An exposed phenylalanine, lying just ahead of a short β-strand, marked the binding site on IpgF from Shigella sonnei, the target of a 92-residue minibinder.

Target sequence: ADCWDKAGERYNIPSSLLKAIAEKESGFNKFAVNVNNNGSKDYGIMQINDFHSKRLREMGYSEEMLISHPCLSVHYAAKLLNEFMMMYGRGWEAVGAYNAGTSPKKKKERLKYAEDIYRRYLRIAAESKQNNRRI

Starting binder sequence: SEERRRMIRRQKRRLEAFFERLRGEDPLMKDIGYTVEIINENINLVRVFNENGEELLLVNINFGGLNEEEAEAFGEKLMAFLKKTLDMILSQ

Modelled complex:
């Protein structure tokens, strides 16, 4: 099984959902970096924010590995999403929190992001089912 | 605005000069290709390629909300980040 499936199984998240996030965040480009106007950075295929750099270092990982090791990014994103799901329940507001965070003032932004991810998820899940039928 | 467009064009020129310096001074960087594209009045997009045209790095850089002095300081930190990141990528 690929790392999308392994990360999804570990955290009980559909791999198509993780792929939907990757598509939205980076277009599946592991080399992508976003440098925000406050100097913070989002790294790699899952656009992991450097807010998480301390925890990553404590786990033995560097920020650069989020670029060079896309499976690390996928697993860490699944971990983060699972944490949001523990906060909001296993639903779409948790997905929105991946992008918009958890501020009570940001509910509209969370839901807007979640709607985009939902559309991508449905398409990707359908494509995966179609490919499995081709055998 | 015109002021924002002047600022974003200045930052593009700074990045281009930076990459030309890297190509001239750093043996790991001598064969890299790059582009710096203005996406809008707040955003430069940087692409870096190896000698075979394969992508090494894609960086979206947001200067929005920064005044001229802030953008200058931000640009210095950005160039340091780019060099560090490319050194890591190319030394692997």
């Amino acid at each position: 099984a690929d790392c999308w499936d392994k990360a999804g199984e570990r955290y009980n998240i559909p791999s198509s959902l993780l792929k939907a996030i990757a598509e939205k965040e980076s277009g599946f480009n592991k080399f992508a970096v976003n440098v925000n106007n406050n100097g913070s950075k989002d790294y790699g295929i899952m656009q992991i924010n450097d807010f998480h750099s301390k925890r990553l270092r404590e786990m033995g990982y560097s920020e650069e590995m989020l670029i060079s090791h896309p499976c690390l990014s996928v697993h860490y994103a699944a971990k983060l999403l699972n944490e949001f799901m523990m906060m909001y329940g296993r639903g779409w507001e948790a997905v929105g929190a991946y992008n918009a965070g958890t501020s009570p003032k940001k509910k509209k932004e969370r839901l807007k992001y979640a709607e985009d991810i939902y559309r991508r998820y449905l398409r990707i899940a359908a494509e995966s089912k179609q490919n499995n039928r081709r055998i | 605005s015109e002021e924002r467009r002047r600022m974003i064009r200045r930052q593009k020129r700074r990045l281009e000069a930076f990459f030309e310096r890297l190509r001239g001074e750093d043996p790991l960087m001598k064969d890299i290709g790059y582009t710096v594209e203005i996406i809008n009045e707040n955003i430069n997009l940087v692409r870096v390629f190896n000698e075979n045209g394969e992508e090494l790095l894609l960086v979206n850089i947001n200067f929005g909300g920064l005044n001229e002095e802030e953008a200058e300081a931000f640009g210095e930190k950005l160039m340091a980040f780019l060099k560090k990141t490319l050194d890591m990528i190319l030394s692997q």

In the starting model, binder strand 3 paired with the target backbone at F31, V33 and V35. Binder helix 2 lay alongside, reaching from target N37 past K41 and Y43 to E64. All structures and outcomes were computed, and none was confirmed by experiment. Each candidate was made from the template, meaning the best design up to that point, and compared with it. Swaps always refer to binder residues.

Candidate 1 combined I61->M, L66->H and F74->N and ranked far worse. In the template, F74 on helix 2 had rested against target V35, N36, N37 and G39, while binder I61 and L66 only grazed target V35 and N37, respectively. The new binder could not be placed reliably, so the loss could not be traced to any one swap.

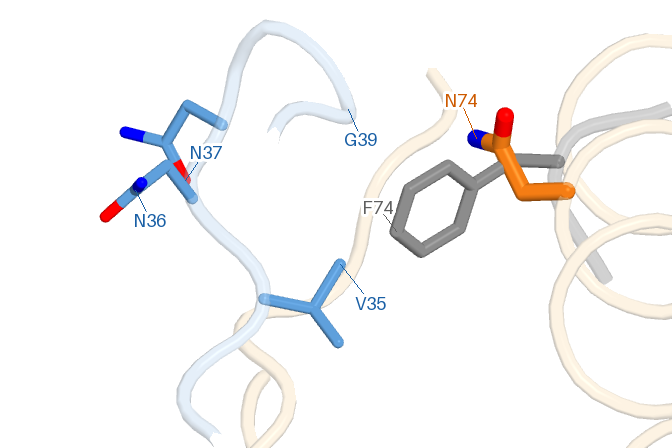
Binder swap F74->N beside target V35, N36, N37 and G39, with the old side chain in gray, the new one in orange and target residues in blue. These views use one predicted model apiece and draw its polar contacts as dashes; only those that persist from model to model count as bonds in the text.

With N60->S, F74->V and M88->R, computed binding went down sharply in candidate 2. Binder N60 had hydrogen-bonded to target N34 from the paired strand, F74 had covered the region around target V35, and M88 had leaned on target E64. Arginine could in principle pair with that glutamate, but no dependable complex emerged to show it.

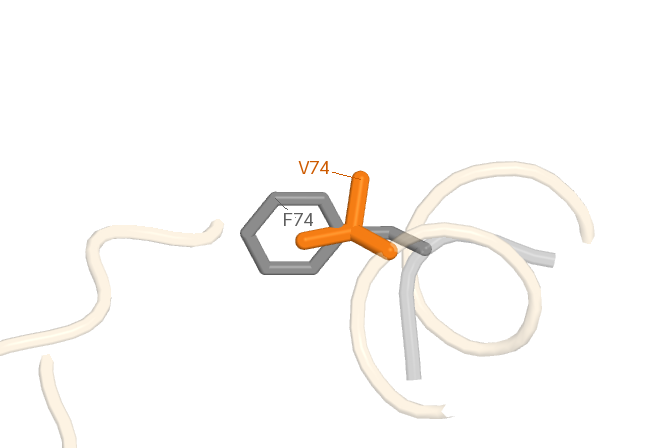
Binder swap F74->V, with the old binder superimposed on the new pose.

Candidate 3 carried N62->D, F74->H and F81->M and was far inferior by the score. These swaps put a charge where the binder strand met target V35 and N36, made the ring at 74 polar, and removed the ring that had lain on target V33, K41 and Y43. The resulting pose was too uncertain to separate their effects.

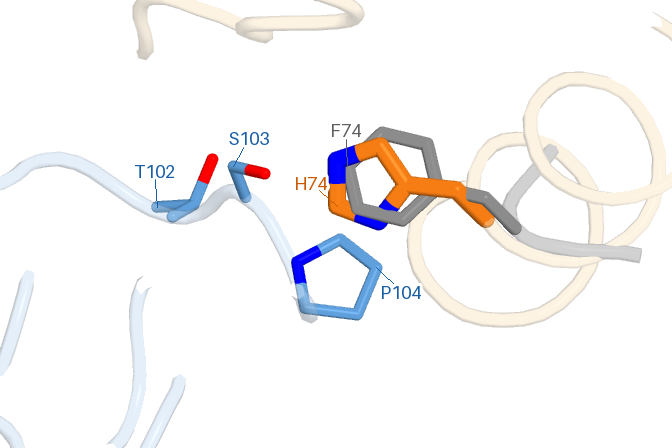
Binder swap F74->H, with the old binder overlaid on the new pose and target T102, S103 and P104 drawn.

The predicted effect of N60->H, N62->Y and F81->I in candidate 4 was strongly negative. Rings replaced the strand asparagines that had contacted target N34 and N36, and a branched aliphatic side chain replaced binder F81. No trustworthy placement was found, leaving crowding along the strand and loss of aromatic packing as possible causes.

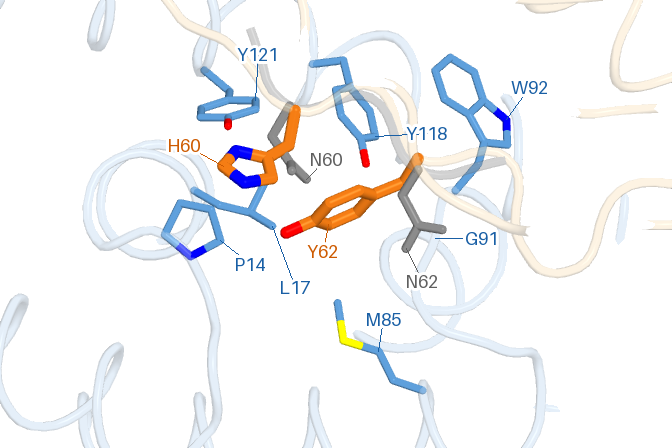
Binder swaps N62->Y and N60->H, with the old binder overlaid on the new pose and target residues including W92, Y118 and Y121 drawn.

Candidate 5, with V59->M and F81->Y, was predicted to bind much worse. Both original residues had touched target V33, and binder F81 also met target K41 and Y43. This shared patch may have had little room for a longer chain or an added hydroxyl, although the modelled complex was too doubtful to confirm that.

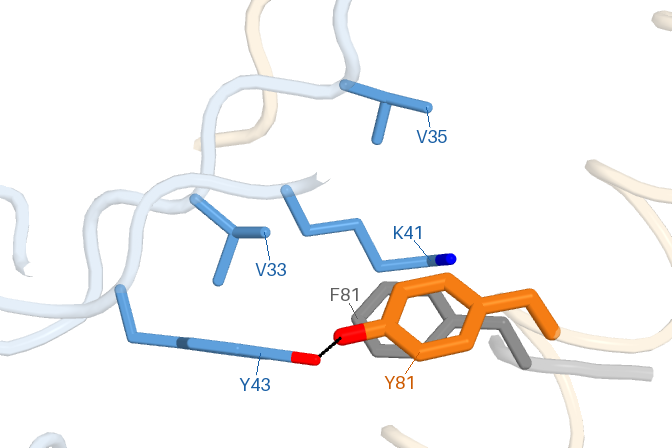
Binder swap F81->Y with target V33, V35, K41 and Y43.

Candidate 6 introduced F63->L, G64->L and Q92->S and ranked worse. The backbone at binder position 64 still hydrogen-bonded to target N37, but binder F74 lost contact with target N36, and the salt bridge from binder K84 to target E64 disappeared. Glycine allows loop conformations that leucine disfavors, which may have contributed. The starting design remained the template.

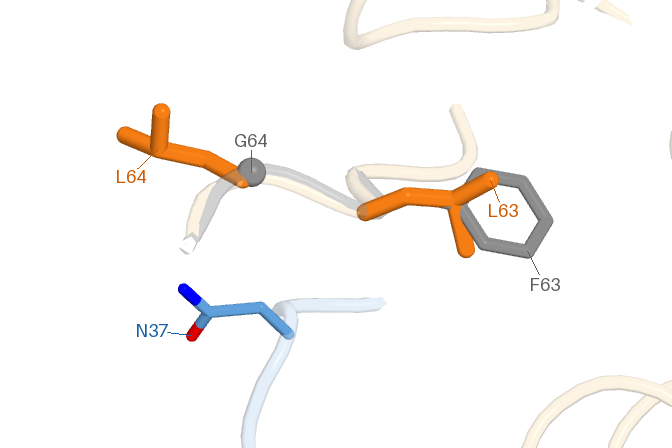
Binder swaps G64->L and F63->L near target N37.

For candidate 7, bearing E55->L, L56->I and L58->Q, computed binding went up. Binder L55 kept the packing on target F31 but gave up the hydrogen bond to target N29, which Q58 now supplied while preserving the strand pairing. Binder I56 remained marginal, and the K84 salt bridge was lost. A nonpolar side chain by the ring and an amide by the asparagine plausibly suited this end of the site. All three swaps entered the template.

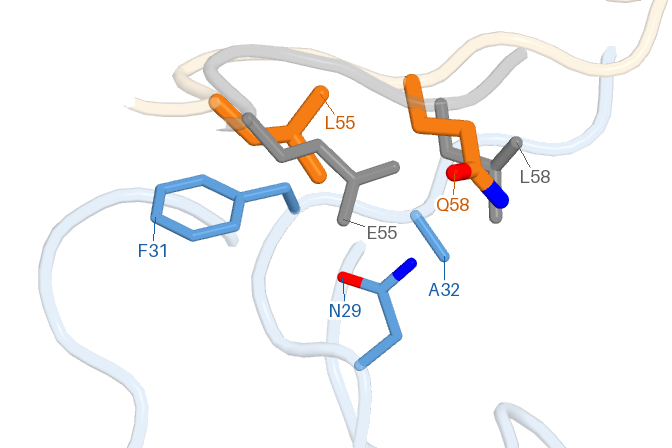
Binder swaps L58->Q and E55->L with target N29, F31 and A32.

Candidate 8 paired I61->W with M88->K and ranked far worse. The tryptophan reached target V35, and the lysine lay against target E64 without forming a salt bridge. Meanwhile, binder V59 left target V33, N60 lost its hydrogen bond to target N34, and N62 lost its backbone pairing with target V35. The bulky indole may have pried the strands apart, though it was not tested alone.

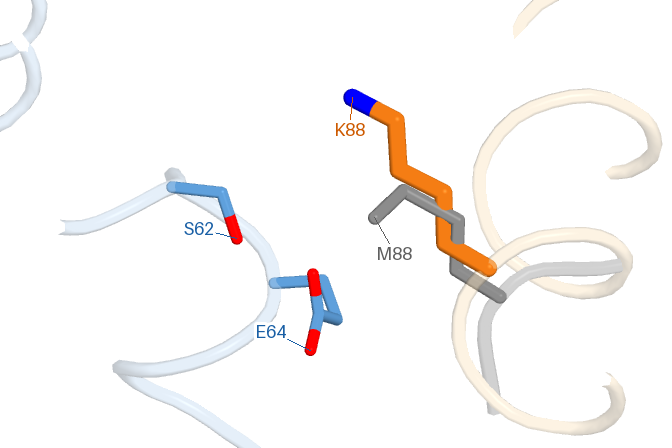
Binder swap M88->K with target S62 and E64.

N60->T and M79->L left computed binding essentially unchanged in candidate 9, and neither was kept. Threonine preserved the backbone pairing with target V33 and V35 but dropped the hydrogen bond to N34, while binder position 79 stayed off the interface. Elsewhere, binder K84 regained its salt bridge and N62 lost its packing on target N36.

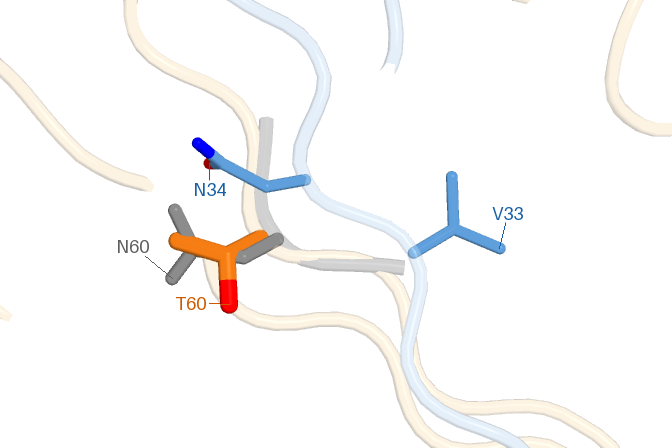
Binder swap N60->T with target V33 and N34.

Candidate 10, carrying L55->Y, Q58->W and N60->Q, was inferior by the score. Both new rings lay against target F31, and binder Q60 retained the hydrogen bond to target N34. Tryptophan exchanged the hydrogen bond to target N29 for packing, and binder N62 slipped off target N36. Since contacts also appeared at target I67 and S68, the interface gave no clear explanation for the decline.

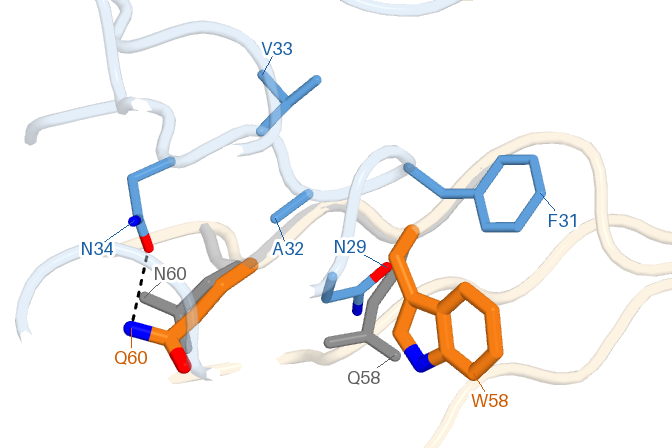
Binder swaps Q58->W and N60->Q with target N29, F31, A32, V33 and N34.

Candidate 11 joined N60->T to M88->Y and was predicted to bind better. Threonine again kept the strand pairing without bonding to target N34, and tyrosine took over the packing on target E64. Because N60->T had been part of the neutral candidate 9, the ring at 88 was the likelier contributor, perhaps by offering a broad face to the glutamate's methylene groups. Both swaps were carried forward.

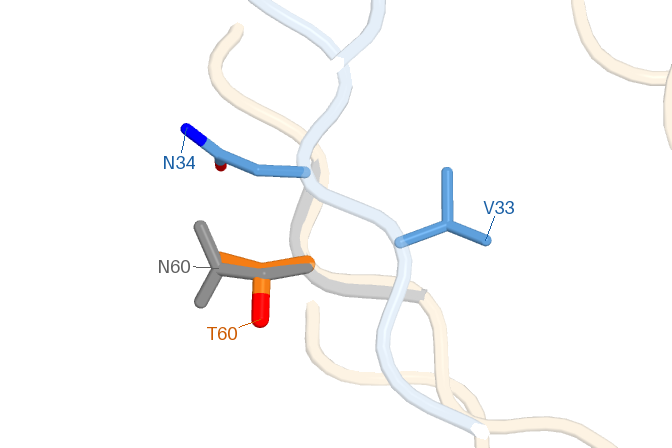
Binder swap N60->T beside target V33 and N34.

The predicted effect of L57->I and L66->N in candidate 12 was neutral. Binder I57 settled onto target V33, which leucine had only brushed, and position 66 stayed at the fringe of target N37. Binder N62 gained a backbone hydrogen bond to that same asparagine. The added contacts brought no evident benefit, and the template was retained.

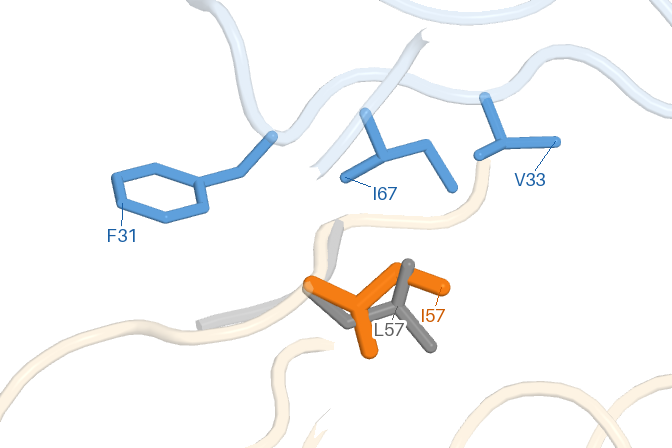
Binder swap L57->I with target F31, V33 and I67.

Candidate 13, with F74->T and I89->V, ranked about level with the template and was not adopted. Threonine gave up the packing on target V35, N36 and N37, and valine lost a faint contact with target I67. Binder I61 closed onto target V35, however, and binder N62 and L66 onto target N37, which may have compensated for the missing ring.

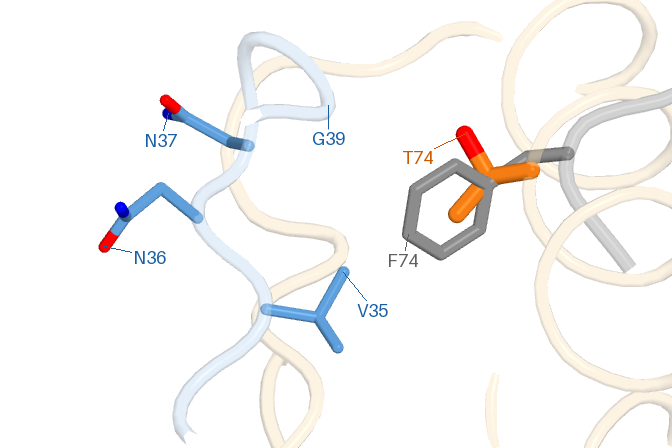
Binder swap F74->T with target V35, N36, N37 and G39.

Computed binding also held steady for T60->F and F74->S in candidate 14, so the template stood. Binder F60 kept the backbone pairing and lay against target N34, whereas S74 made no lasting contact. Binder I61 and N62 again packed against target V35 and N37. In this background, the phenylalanine at 74 appeared dispensable.

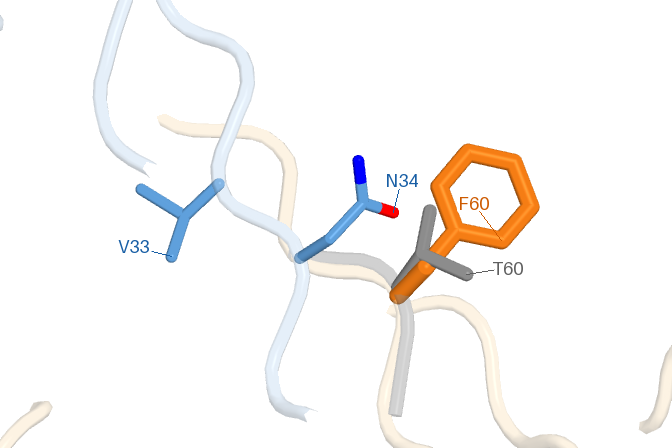
Binder swap T60->F with target V33 and N34.

Candidate 15 combined F74->H with Y88->F and was superior by the score. Histidine packed only against target N37, while binder I61 engaged target V35 and binder N62 and L66 gathered around N37. Phenylalanine held the contact with target E64 without a hydroxyl. Similar repacking had occurred in candidate 13 with no gain, so it could not alone explain the result. Both swaps passed into the template, their shares unresolved.

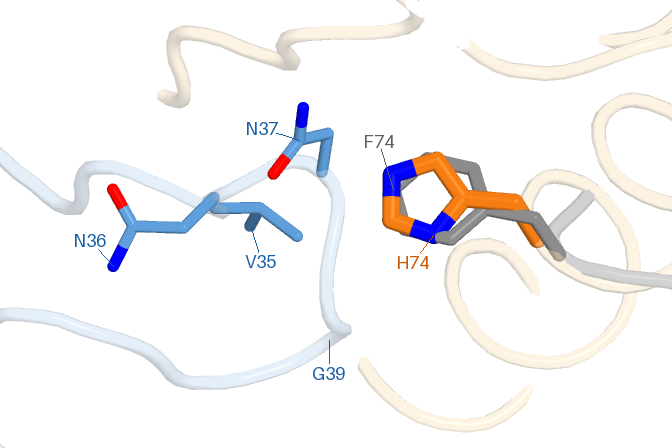
Binder swap F74->H with target V35, N36, N37 and G39.

In candidate 16, H74->N and L78->Y had a negative predicted effect. Asparagine hydrogen-bonded to the backbone of target N37, and tyrosine pressed on target V35, which leucine had scarcely reached. Binder T85 gained contact with target E64, but N62 lost its packing on target N37. The larger residue at 78 may have disturbed the fit between helix and strand.

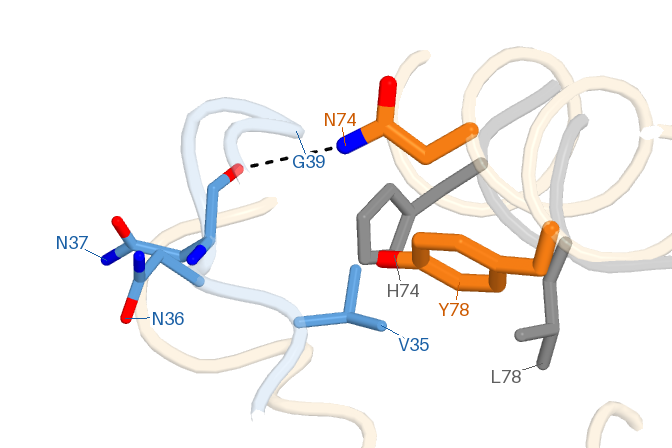
Binder swaps H74->N and L78->Y with target V35, N36, N37 and G39.

Candidate 17 carried N52->D and Q58->E and ranked about the same. Binder position 52 remained away from the target. Glutamate at 58 kept the strand pairing and made a hydrogen bond to target N29, which the template's glutamine no longer showed, while binder N62 lost its packing on target N37. The added negative charge seemed tolerated, but the swaps were not kept.

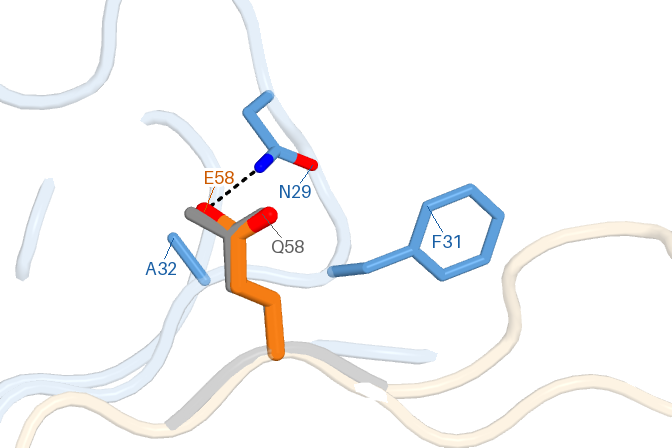
Binder swap Q58->E with target N29, F31 and A32.

With L55->I, G64->L and H74->T, candidate 18 was predicted to bind worse. Isoleucine still met target F31, and the backbone hydrogen bond from binder position 64 survived. However, binder positions 62, 66 and 74 all lost their packing on target N37, despite new contacts at target E64 and S68. As in candidate 6, replacing the glycine may have strained the loop.

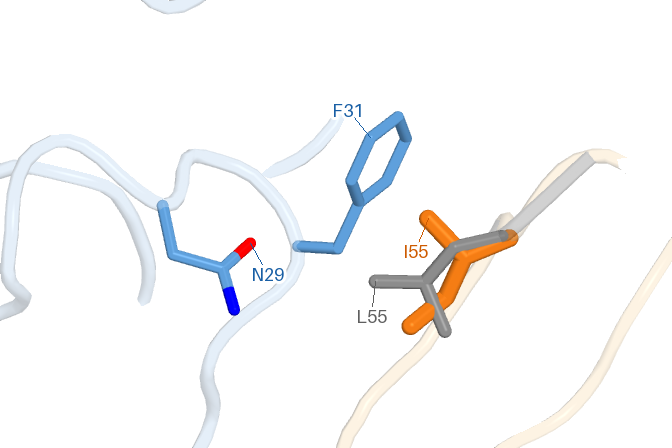
Binder swap L55->I with target N29 and F31.

Candidate 19, comprising G65->D, H74->L and F88->Y, was comparable to the template by the score and did not replace it. Binder D65 and L74 only skimmed the region around target N37, and tyrosine kept the packing on target E64. Hydrogen bonds from binder T60 to target N34 and from the binder N62 backbone to target N37 may have offset the packing that N62 lost.

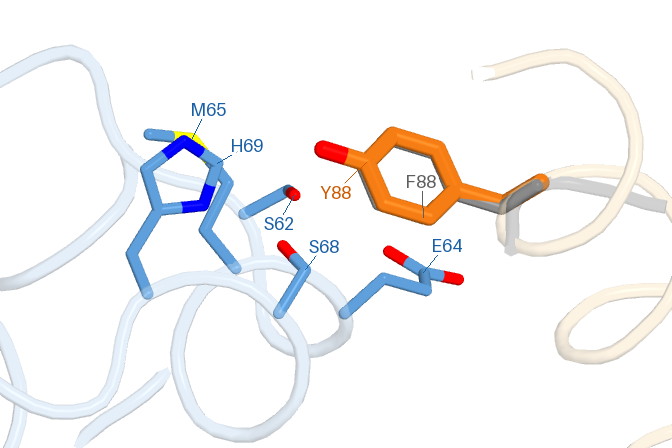
Binder swap F88->Y with target S62, E64, M65, S68 and H69.

The best design overall was candidate 15, which differed from the start by E55->L, L56->I, L58->Q, N60->T, F74->H and M88->F. It ranked far better than the starting binder, and its interface was predicted with confidence.

Final binder sequence: SEERRRMIRRQKRRLEAFFERLRGEDPLMKDIGYTVEIINENINLVRVFNENGELILQVTINFGGLNEEEAEAHGEKLMAFLKKTLDFILSQ

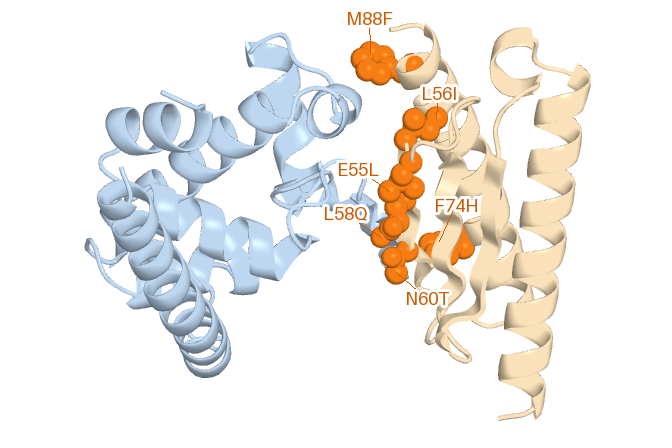
The whole final complex, with the target in pale blue, the binder in pale orange and side chains that differ from the start as orange spheres.

The predictions favored a binder whose strand paired through the backbone at positions 58, 60 and 62 with target F31, V33 and V35. Near target N29 and F31, they favored leucine at 55 with glutamine or glutamate at 58. Position 60 accepted asparagine, threonine or phenylalanine and needed no hydrogen bond to target N34. The nonpolar centre consisted of binder V59 and I61 on the target valines and F81 on target V33, K41 and Y43. An aromatic ring at 88 suited target E64. Around target N37, the favored arrangement was binder N62, G64, L66 and H74, although 74 tolerated several side chains in later templates.

The predictions disfavored every candidate that replaced binder V59, I61, N62, G64 or F81, as well as those with a positive charge at 88, tyrosine at 78, or large rings at both 55 and 58. Each of these changes came with other swaps, so none was shown to be harmful alone. Overall, the models favored intact strand pairing flanked by closely fitting side chains, and extra contacts did not by themselves raise computed binding.